Scientist: The target is a bacterial short-chain dehydrogenase/reductase (SDR), possibly one domain of it, and the binder is a nanobody. Both are numbered sequentially along the chain shown, not by an antibody scheme.
Target sequence: MGPFTDDLLQNKVVLITGGATGLGRAMGEKFAQLGAKLAICGRREEVLQQTADELRQLGCEVWHQTCDVRDPAQITALVDAAELHYGGIDVLVNNAAGNFISPTERLSPRAVDAVLNIVLHGTFYTTLEVGKRWIEQGKNGTMLNIVTTYASTGSGYVVPSAAAKAGVLALTRSLAVEWASYGIRQVAIAPGPFPTEGAWSRLSPTPELEQKMIDRTPPATRWRRGGIGQPGRLSHLGLCRLY
Starting nanobody: EVQLLESGGGLVQAGDSLRLSCAASGRTDSLNFMGWFRQAPGKEREFVAAINLSADKTYYADSVKGRFTISRDNAKNTVYLQMNSLKPEDTAIYYCAARSRNNTNNVRTPNAYAYWGQGTQVTVSS

Backbone model:
């Protein structure tokens, strides 16, 4: 287990939405340390290029392309290009995120839509594109869906993000059941420092494992959006074993 | 481990039908796909058909769609390839193949398959 996990993702292709900054970049670095080939996307070409260059200097194999996950056509183009470059995708990390910090009564419908469209719909669209391809290819794969600890416990001032992430959790649980016969695994990951195996945790489709995730998650006030962006906190994230 | 035994090959006329069988034995619970590849003389082994053993979803090469049907008999750990409207171009050695559950490669590539039968010859005369 310990020494035998150093190359857990050897030659596996990992596509990370929102992979150029923050948690997405930190996950990419860790996956590459485990042998992965990285495909990262985001909306800003210059940020992607800078991150890709820095990752290559660290010895990571990385490819990048711009993609707005709110646009299904851009997702199709992204996945086409990634498959052309690497031959396939083995792991999808749905990490693209957005937030609007506000008292809920001051939110406009547009602010709510902006968060839902990136976080919830974006996860749906990437999941549909990649999942349909895996099923048609007869290919196994894993989807890692980034949620928040307060998707089930609640948190003030980030209500659209909390709602979107609760929807992502529901999607994860439902597709874990529906797509199991195709060999497509669904894992929800709540970032944050945990006492064991770092901050990473894995959700199963069963109610018992969902409750274990809730029971082990610290209160949402320990995981603010600004706190997640700190490199030192992200360096404490461990990886759960991937199926 | 897993052993695969093909049967049902032979010499037929163009337009005829033929059914191939592949019986799997050993640790068959480790498998998630079974399928068929074929190899004509001087050519690379090419995908013909496969079936997902958990979902019953089937996969076909474009050259055989509508003419070939893959199916299985769970009680006998056996997959079948029903080949209708055979053409001389279908002449090849047909190999049964099985993919273990831990393989993530595309089902249409030979590298996805850990277990192979010895092959059965199908010859289609004009």
């Amino acid at each position: 287990m310990g020494p035998f996990t150093d190359d857990l993702l050897q030659n596996k292709v990992v596509l990370i939405t929102g992979g150029a900054t923050g948690l997405g970049r930190a996950m990419g670095e860790k996956f590459a340390q485990l042998g992965a080939k990285l495909a990262i996307c985001g909306r800003r070409e210059e940020v992607l290029q800078q991150t890709a260059d820095e990752l290559r200097q660290l010895g990571c194999e990385v490819w990048h392309q711009t993609c707005d996950v709110r646009d299904p056509a851009q997702i199709t183009a992204l996945v086409d290009a990634a498959e052309l470059h690497y031959g396939g995708i083995d792991v999808l990390v749905n990490n693209a995120a957005g937030n609007f910090i506000s008292p809920t009564e001051r939110l406009s419908p547009r602010a709510v839509d902006a968060v839902l469209n990136i976080v919830l719909h974006g996860t749906f669209y990437t999941t549909l594109e990649v999942g349909k391809r895996w099923i048609e290819q007869g290919k196994n794969g894993t989807m890692l869906n980034i949620v928040t600890t307060y998707a089930s416990t609640g948190s003030g001032y980030v209500v659209p993000s909390a709602a979107a992430k609760a929807g992502v959790l529901a999607l994860t649980r439902s597709l874990a059941v529906e797509w199991a016969s195709y060999g497509i695994r669904q894992v929800a990951i709540a970032p944050g420092p945990f006492p064991t195996e770092g901050a990473w945790s894995r959700l199963s489709p069963t109610p018992e494992l969902e409750q274990k995730m809730i029971d082990r998650t610290p209160p949402a006030t320990r995981w603010r959006r600004g706190g997640i962006g700190q490199p030192g906190r992200l360096s404490h994230l461990g990886l759960c074993r991937l199926y | 481990e897993v052993q695969l035994l093909e049967s049902g090959g032979g010499l037929v006329q163009a337009g005829d039908s033929l059914r191939l069988s592949c019986a799997a034995s050993g640790r068959t619970d480790s498998l998630n796909f079974m399928g068929w590849f074929r190899q004509a003389p001087g050519k690379e082994r090419e995908f013909v058909a496969a079936i997902n053993l958990s979902a019953d979803k089937t996969y076909y090469a474009d050259s055989v769609k509508g003419r070939f049907t893959i199916s299985r008999d769970n009680a006998k750990n056996t997959v079948y390839l029903q080949m209708n409207s055979l053409k001389p171009e279908d002449t090849a050695i047909y190999y049964c193949a099985a993919r273990s559950r831990n393989n993530t490669n595309n089902v249409r590539t030979p590298n996805a398959y850990a277990y192979w039968g010895q092959g059965t010859q199908v010859t289609v005369s004009s």
All structures and binding outcomes here are computed, not measured, so experiments could disagree.

Scientist: I'm thinking about A55K together with V107Q for the binder. Worth it?

Colleague: Probably not; binding is predicted to fall, so the starting design remains the current lead. In it, the binder's Ala55, in CDR2, rests against the target's Tyr182. Val107, in CDR3, pairs backbone to backbone with Gln137 and packs against Gln137 and Gly138. With both swaps, the model finds no placement it trusts, so there are no new contacts to read. Putting polar chains where small, greasy ones sat may be the problem, but the two swaps can't be separated.

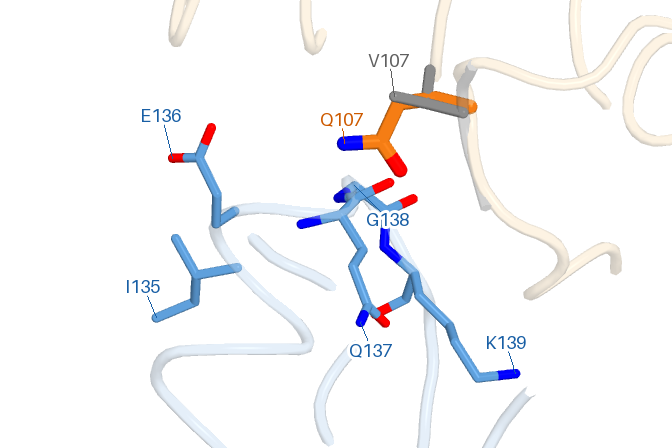
Close-up of V107Q laid onto the earlier design's pose, with the old side chain in gray, the new one in orange and target residues Ile135, Glu136, Gln137, Gly138 and Lys139 in blue. These views use one predicted model apiece and draw its polar contacts as dashes; only those that persist from model to model count as bonds in the text.

Scientist: Next, N52R with A55I, both in CDR2. Does this variant bind the target less well than the current lead?

Colleague: No, it is predicted to bind better, and it becomes the current lead. Asn52's side chain had bonded to the backbone of Ser181. Arg52 instead hydrogen-bonds to the backbone of Gly138 and Tyr182 and to Asn140, and it packs on Tyr182. Ile55 keeps Ala55's place against Tyr182. The binder's Ser54 now bonds to the Ser181 backbone, while Asn103's backbone loses its bond to Asn140. A longer, polar arm and a larger greasy contact both plausibly help, but this pair doesn't show which matters more.

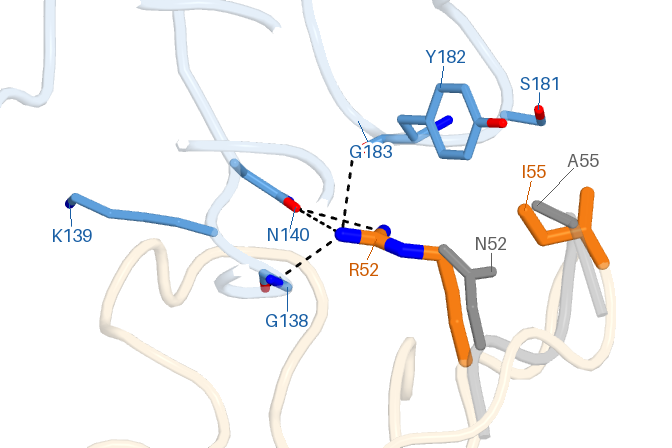
Close-up of N52R and A55I, with target residues Gly138, Lys139, Asn140, Ser181, Tyr182 and Gly183.

Scientist: Now Y59H, also in CDR2. Which direction does the affinity for the target move?

Colleague: Downward, according to the prediction, so the current lead stays. Tyr59's side chain hydrogen-bonds to the backbone of Ile135 and packs on Glu136 and Gly138. His59 bonds to the backbone of Glu136 instead and packs only on that residue, so the contact with Gly138 is gone. The likely reason is size: histidine's smaller ring covers less of the target.

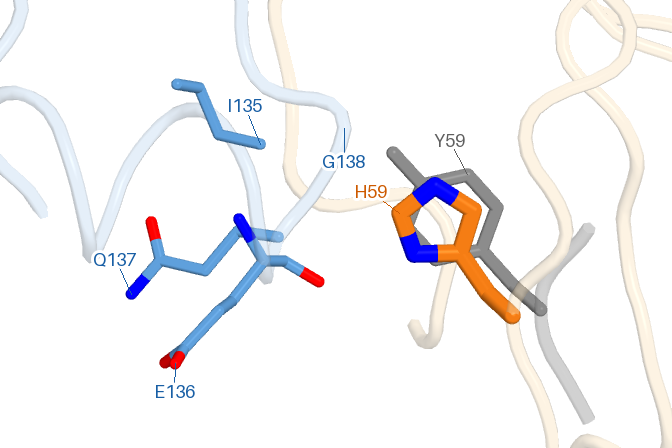
Close-up of Y59H, with target residues Ile135, Glu136, Gln137 and Gly138.

Scientist: In CDR3, take T104K. Does it strengthen the binding of the binder to the target?

Colleague: No, binding is predicted to get much weaker, and the lead is unchanged. Thr104 does several jobs at once: its side chain hydrogen-bonds to Lys12, its backbone bonds to Lys139, and it packs on Asn140. With Lys104, the model no longer settles on a reliable pose. My inference is that threonine's compact, hydroxyl-bearing side chain suits this spot, and lysine offers neither feature.

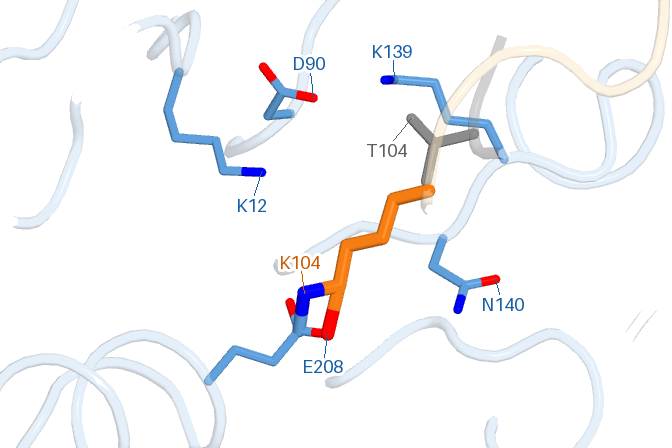
Close-up of T104K, with target residues Lys12, Asp90, Lys139, Asn140 and Glu208.

Scientist: Then N103G plus R108D, both in CDR3. Where does that variant stand relative to the current lead in terms of binding the target?

Colleague: Behind it, by the model's estimate, so nothing is carried forward. Asn103 makes only marginal contact with Asn140 in the lead, and Gly103 gains a backbone hydrogen bond there. Arg108's side chain bonds to the backbone of Glu136, whereas Asp108 holds nothing steadily. Elsewhere, Arg52 loses Gly138, Arg99 loses its bond to Asn140, and Thr104 no longer packs on Asn140. Putting a negative charge near the target's negative Glu136 is a plausible cause, though the paired swaps leave that unproven.

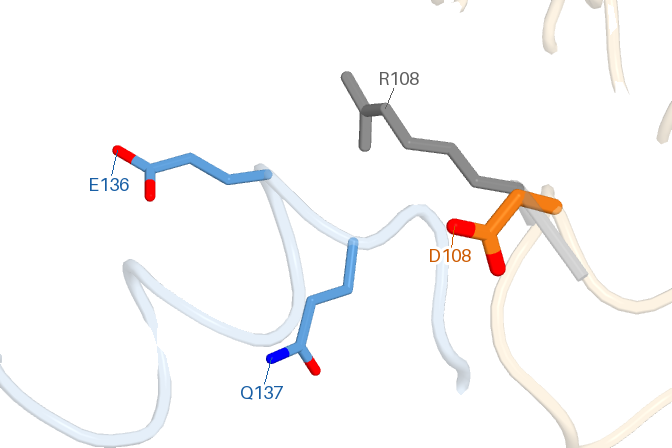
Close-up of R108D, with target residues Glu136 and Gln137.

Scientist: I'm thinking about S100D for the binder, again in CDR3. Worth it?

Colleague: Not for binding; no real change is expected, and the current lead stays. Ser100 has no steady contact with the target, and neither does Asp100. A swap that touches nothing before or after gives the model little reason to shift its estimate, even though it adds a charge.

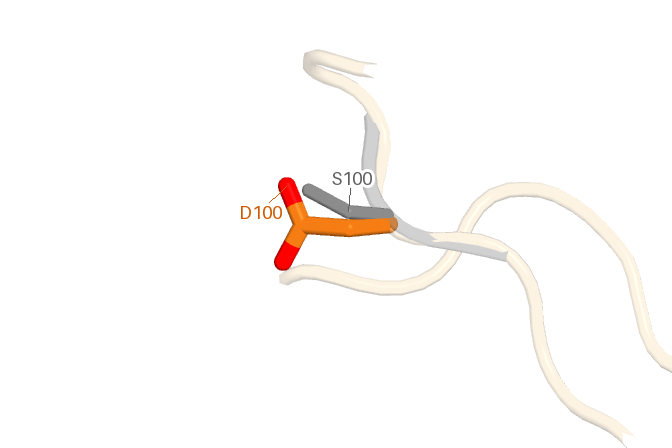
Close-up of S100D, where no target residue is close enough to be drawn.

Scientist: Back to CDR2, with R52L on the current lead. Does that variant bind the target less well?

Colleague: Yes, less well, the model predicts, so Arg52 stays. Leu52 still packs on Tyr182, but it gives up the side-chain hydrogen bonds to Asn140 and to the backbone of Gly138 and Tyr182. Two contacts appear elsewhere: Ser54 packs on Ser181, and Asn103's backbone bonds to Asn140. They don't seem to make up the difference. Because this swap stands alone, it suggests that arginine's polar end, and not just its bulk, is useful here.

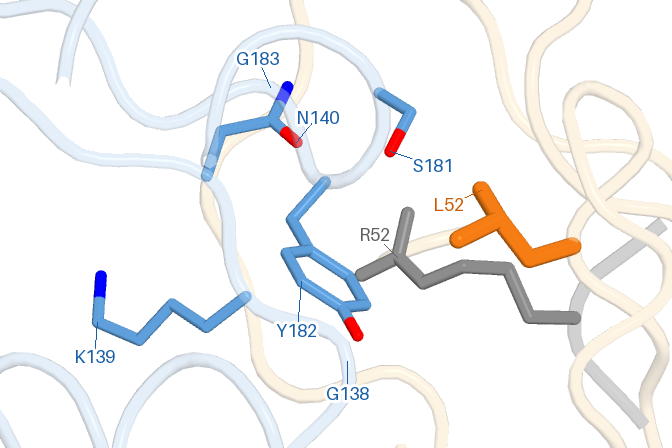
Close-up of R52L, with target residues Gly138, Lys139, Asn140, Ser181, Tyr182 and Gly183.

Scientist: What about N106Q in CDR3? Which direction does the affinity for the target move?

Colleague: Sharply downward in the predictions, and the lead holds. Asn106 packs on the target's Gln137. With Gln106, the model loses confidence in the pose altogether. The two side chains carry the same amide group and differ only in length, so a tight fit around position 106 is the likeliest explanation.

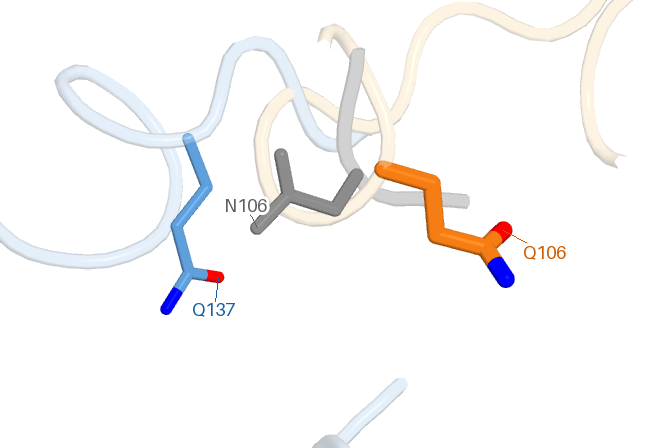
Close-up of N106Q laid onto the earlier design's pose, with target residue Gln137.

Scientist: Over in CDR1, does F33H strengthen the binding of the binder to the target?

Colleague: No, binding is predicted to get weaker, so Phe33 remains. Both Phe33 and His33 pack on Gly138. Around them, Arg52 trades its bond to the Gly138 backbone for one to the Ser181 backbone, Lys57 gains a salt bridge with Glu136, and Arg99 loses its bond to Asn140. Histidine is smaller and more polar than phenylalanine, so it probably makes a poorer greasy contact.

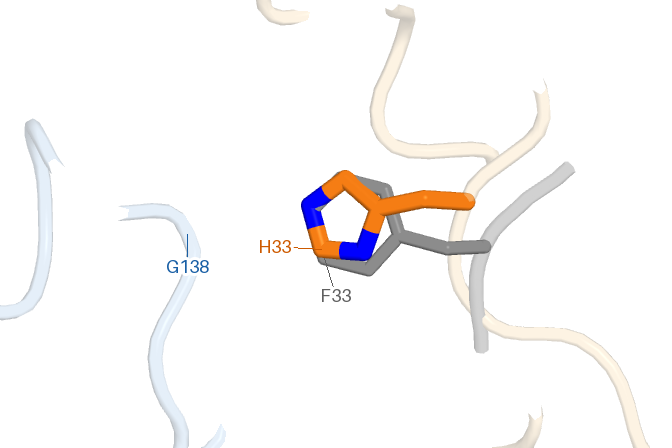
Close-up of F33H, with target residue Gly138.

Scientist: Consider K57I in CDR2 together with T104Q in CDR3. Where does this variant stand relative to the current lead in terms of binding the target?

Colleague: Far behind it, as predicted, so neither swap is kept. In the lead, Lys57 packs on Ile135, while Thr104 holds Lys12, Lys139 and Asn140 as before. The model can't place the double variant with confidence. Gln104 is polar but longer than threonine and has no hydroxyl, which fits the earlier inference about this spot. How much K57I contributes can't be told.

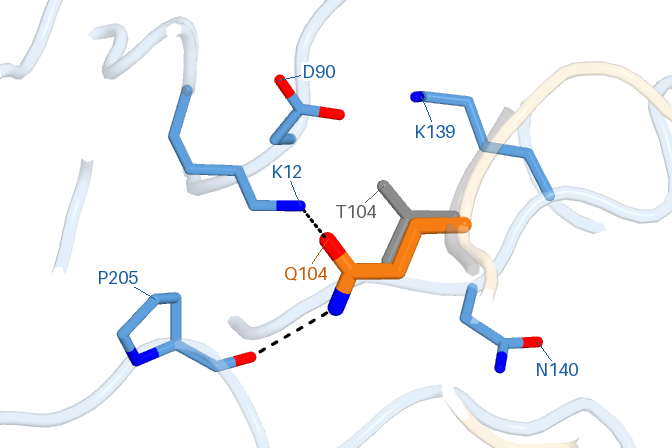
Close-up of T104Q, with target residues Lys12, Asp90, Lys139, Asn140 and Pro205.

Scientist: I'm thinking about I55N with T104D for the binder. Worth it?

Colleague: Probably not; a large drop in binding is predicted, and the lead stays. Ile55 packs on Tyr182, and Thr104 has its usual set of contacts with Lys12, Lys139 and Asn140. Again, no trustworthy pose emerges. Asn55 would be a poorer greasy partner for Tyr182, and Asp104 lacks threonine's hydroxyl even though its charge is opposite to that of Lys12. Either swap, or both, could be responsible.

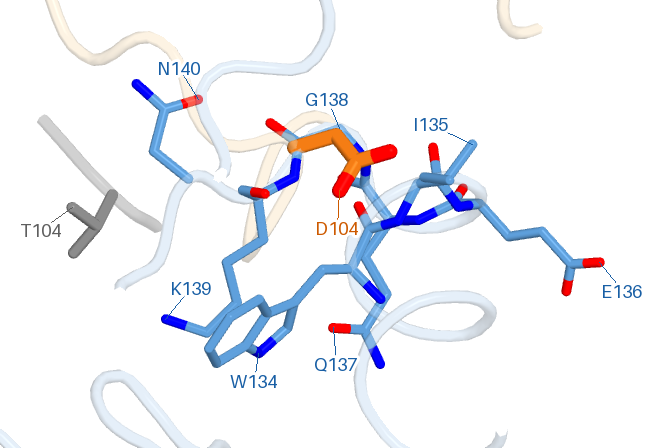
Close-up of T104D laid onto the earlier design's pose, with target residues Trp134, Ile135, Glu136, Gln137, Gly138, Lys139 and Asn140.

Scientist: Now S54N in CDR2. Does this variant bind the target less well than the current lead?

Colleague: No, it is predicted to bind better, and it becomes the current lead. The contacts don't explain why. Ser54's side chain hydrogen-bonds to the backbone of Ser181, and Asn54 makes the same bond, with nothing else listed as changing.

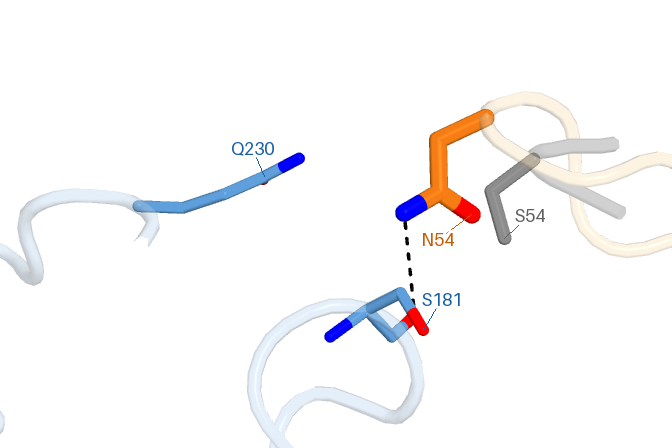
Close-up of S54N, with target residues Ser181 and Gln230.

Scientist: With Asn54 in place, try R101P in CDR3. Which direction does the affinity for the target move?

Colleague: Nowhere much; it is predicted to stay about level, so the current lead is kept. Arg101 only grazes Asn140. Pro101 gains a backbone hydrogen bond to Asn140, but Arg99 loses its own bond to that residue. One contact gained and one lost may roughly cancel.

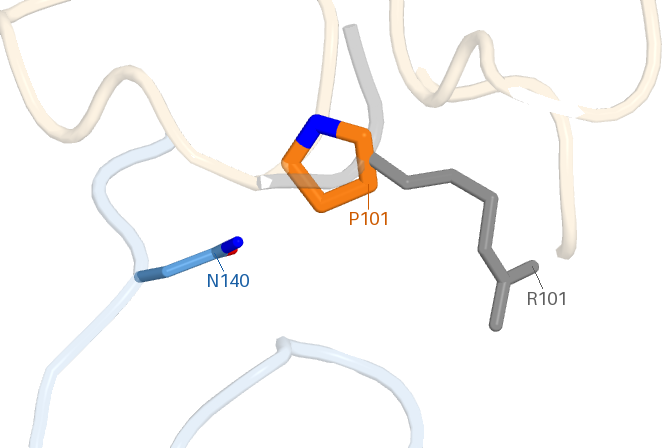
Close-up of R101P, with target residue Asn140.

Scientist: And N32D in CDR1: does it strengthen the binding of the binder to the target?

Colleague: Yes, it is predicted to strengthen binding, and it becomes the current lead. Asn32 has only slight contact with the target's Asn140, whereas Asp32's side chain hydrogen-bonds to it. The backbones of Arg101 and Asn103 also gain bonds to Asn140. A charged group is probably a stronger partner for that polar side chain.

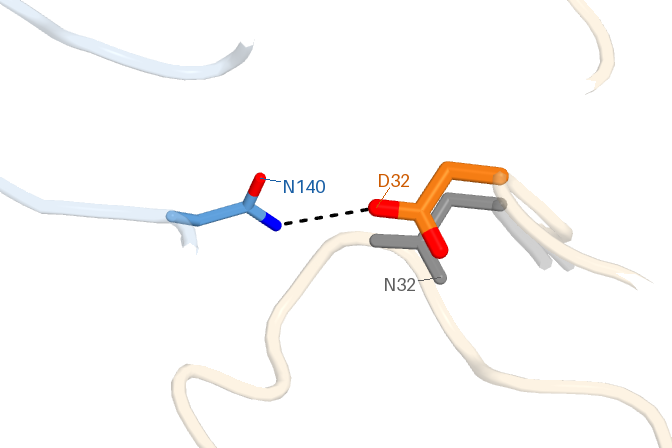
Close-up of N32D, with target residue Asn140.

Scientist: So which design comes out on top?

Colleague: The one carrying N32D, N52R, S54N and A55I, which is predicted to bind far better than the start.
Final nanobody: EVQLLESGGGLVQAGDSLRLSCAASGRTDSLDFMGWFRQAPGKEREFVAAIRLNIDKTYYADSVKGRFTISRDNAKNTVYLQMNSLKPEDTAIYYCAARSRNNTNNVRTPNAYAYWGQGTQVTVSS

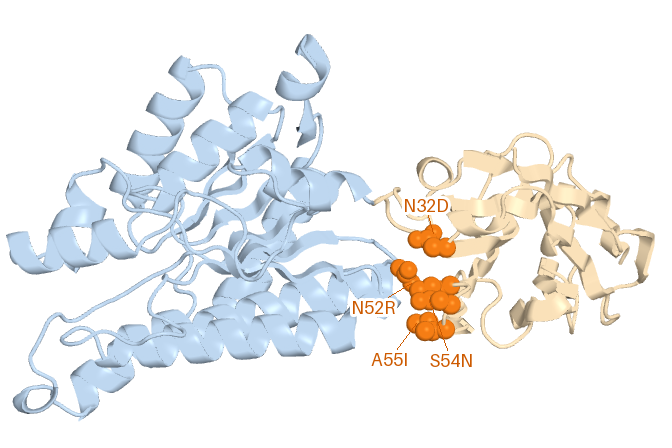
The whole final complex, with the target in pale blue, the binder in pale orange and the side chains that differ from the start as orange spheres.

Scientist: What does this target want from a binder, then?

Colleague: The predictions favor a binder that grips the helix residues Ile135 to Gln137, the loop from Gly138 to Asn140, and the Ser181–Tyr182 stretch.

Asn140 rewards polar partners: Asp32 and Arg52 both reach it, alongside Arg99. At position 52, a long side chain with a polar end is favored over leucine. Position 54 can bond to the Ser181 backbone with serine or asparagine, and asparagine is preferred for reasons the contacts don't show. Position 55 seems to want a greasy side chain against Tyr182, though every swap there came with another.

Large aromatic rings are favored at 33 and 59, where histidine is predicted to be worse. Keep Thr104: lysine alone is predicted to do great harm, and glutamine and aspartate also fare badly, though each in company. Keep Asn106 too, since even one extra carbon is predicted to be costly. Val107 and Arg108 look worth keeping, with less certainty because their swaps were paired. Avoid placing a negative charge opposite Glu136.

Positions 100 and 101 appear tolerant of the single swaps tried, so they offer freedom but little predicted gain.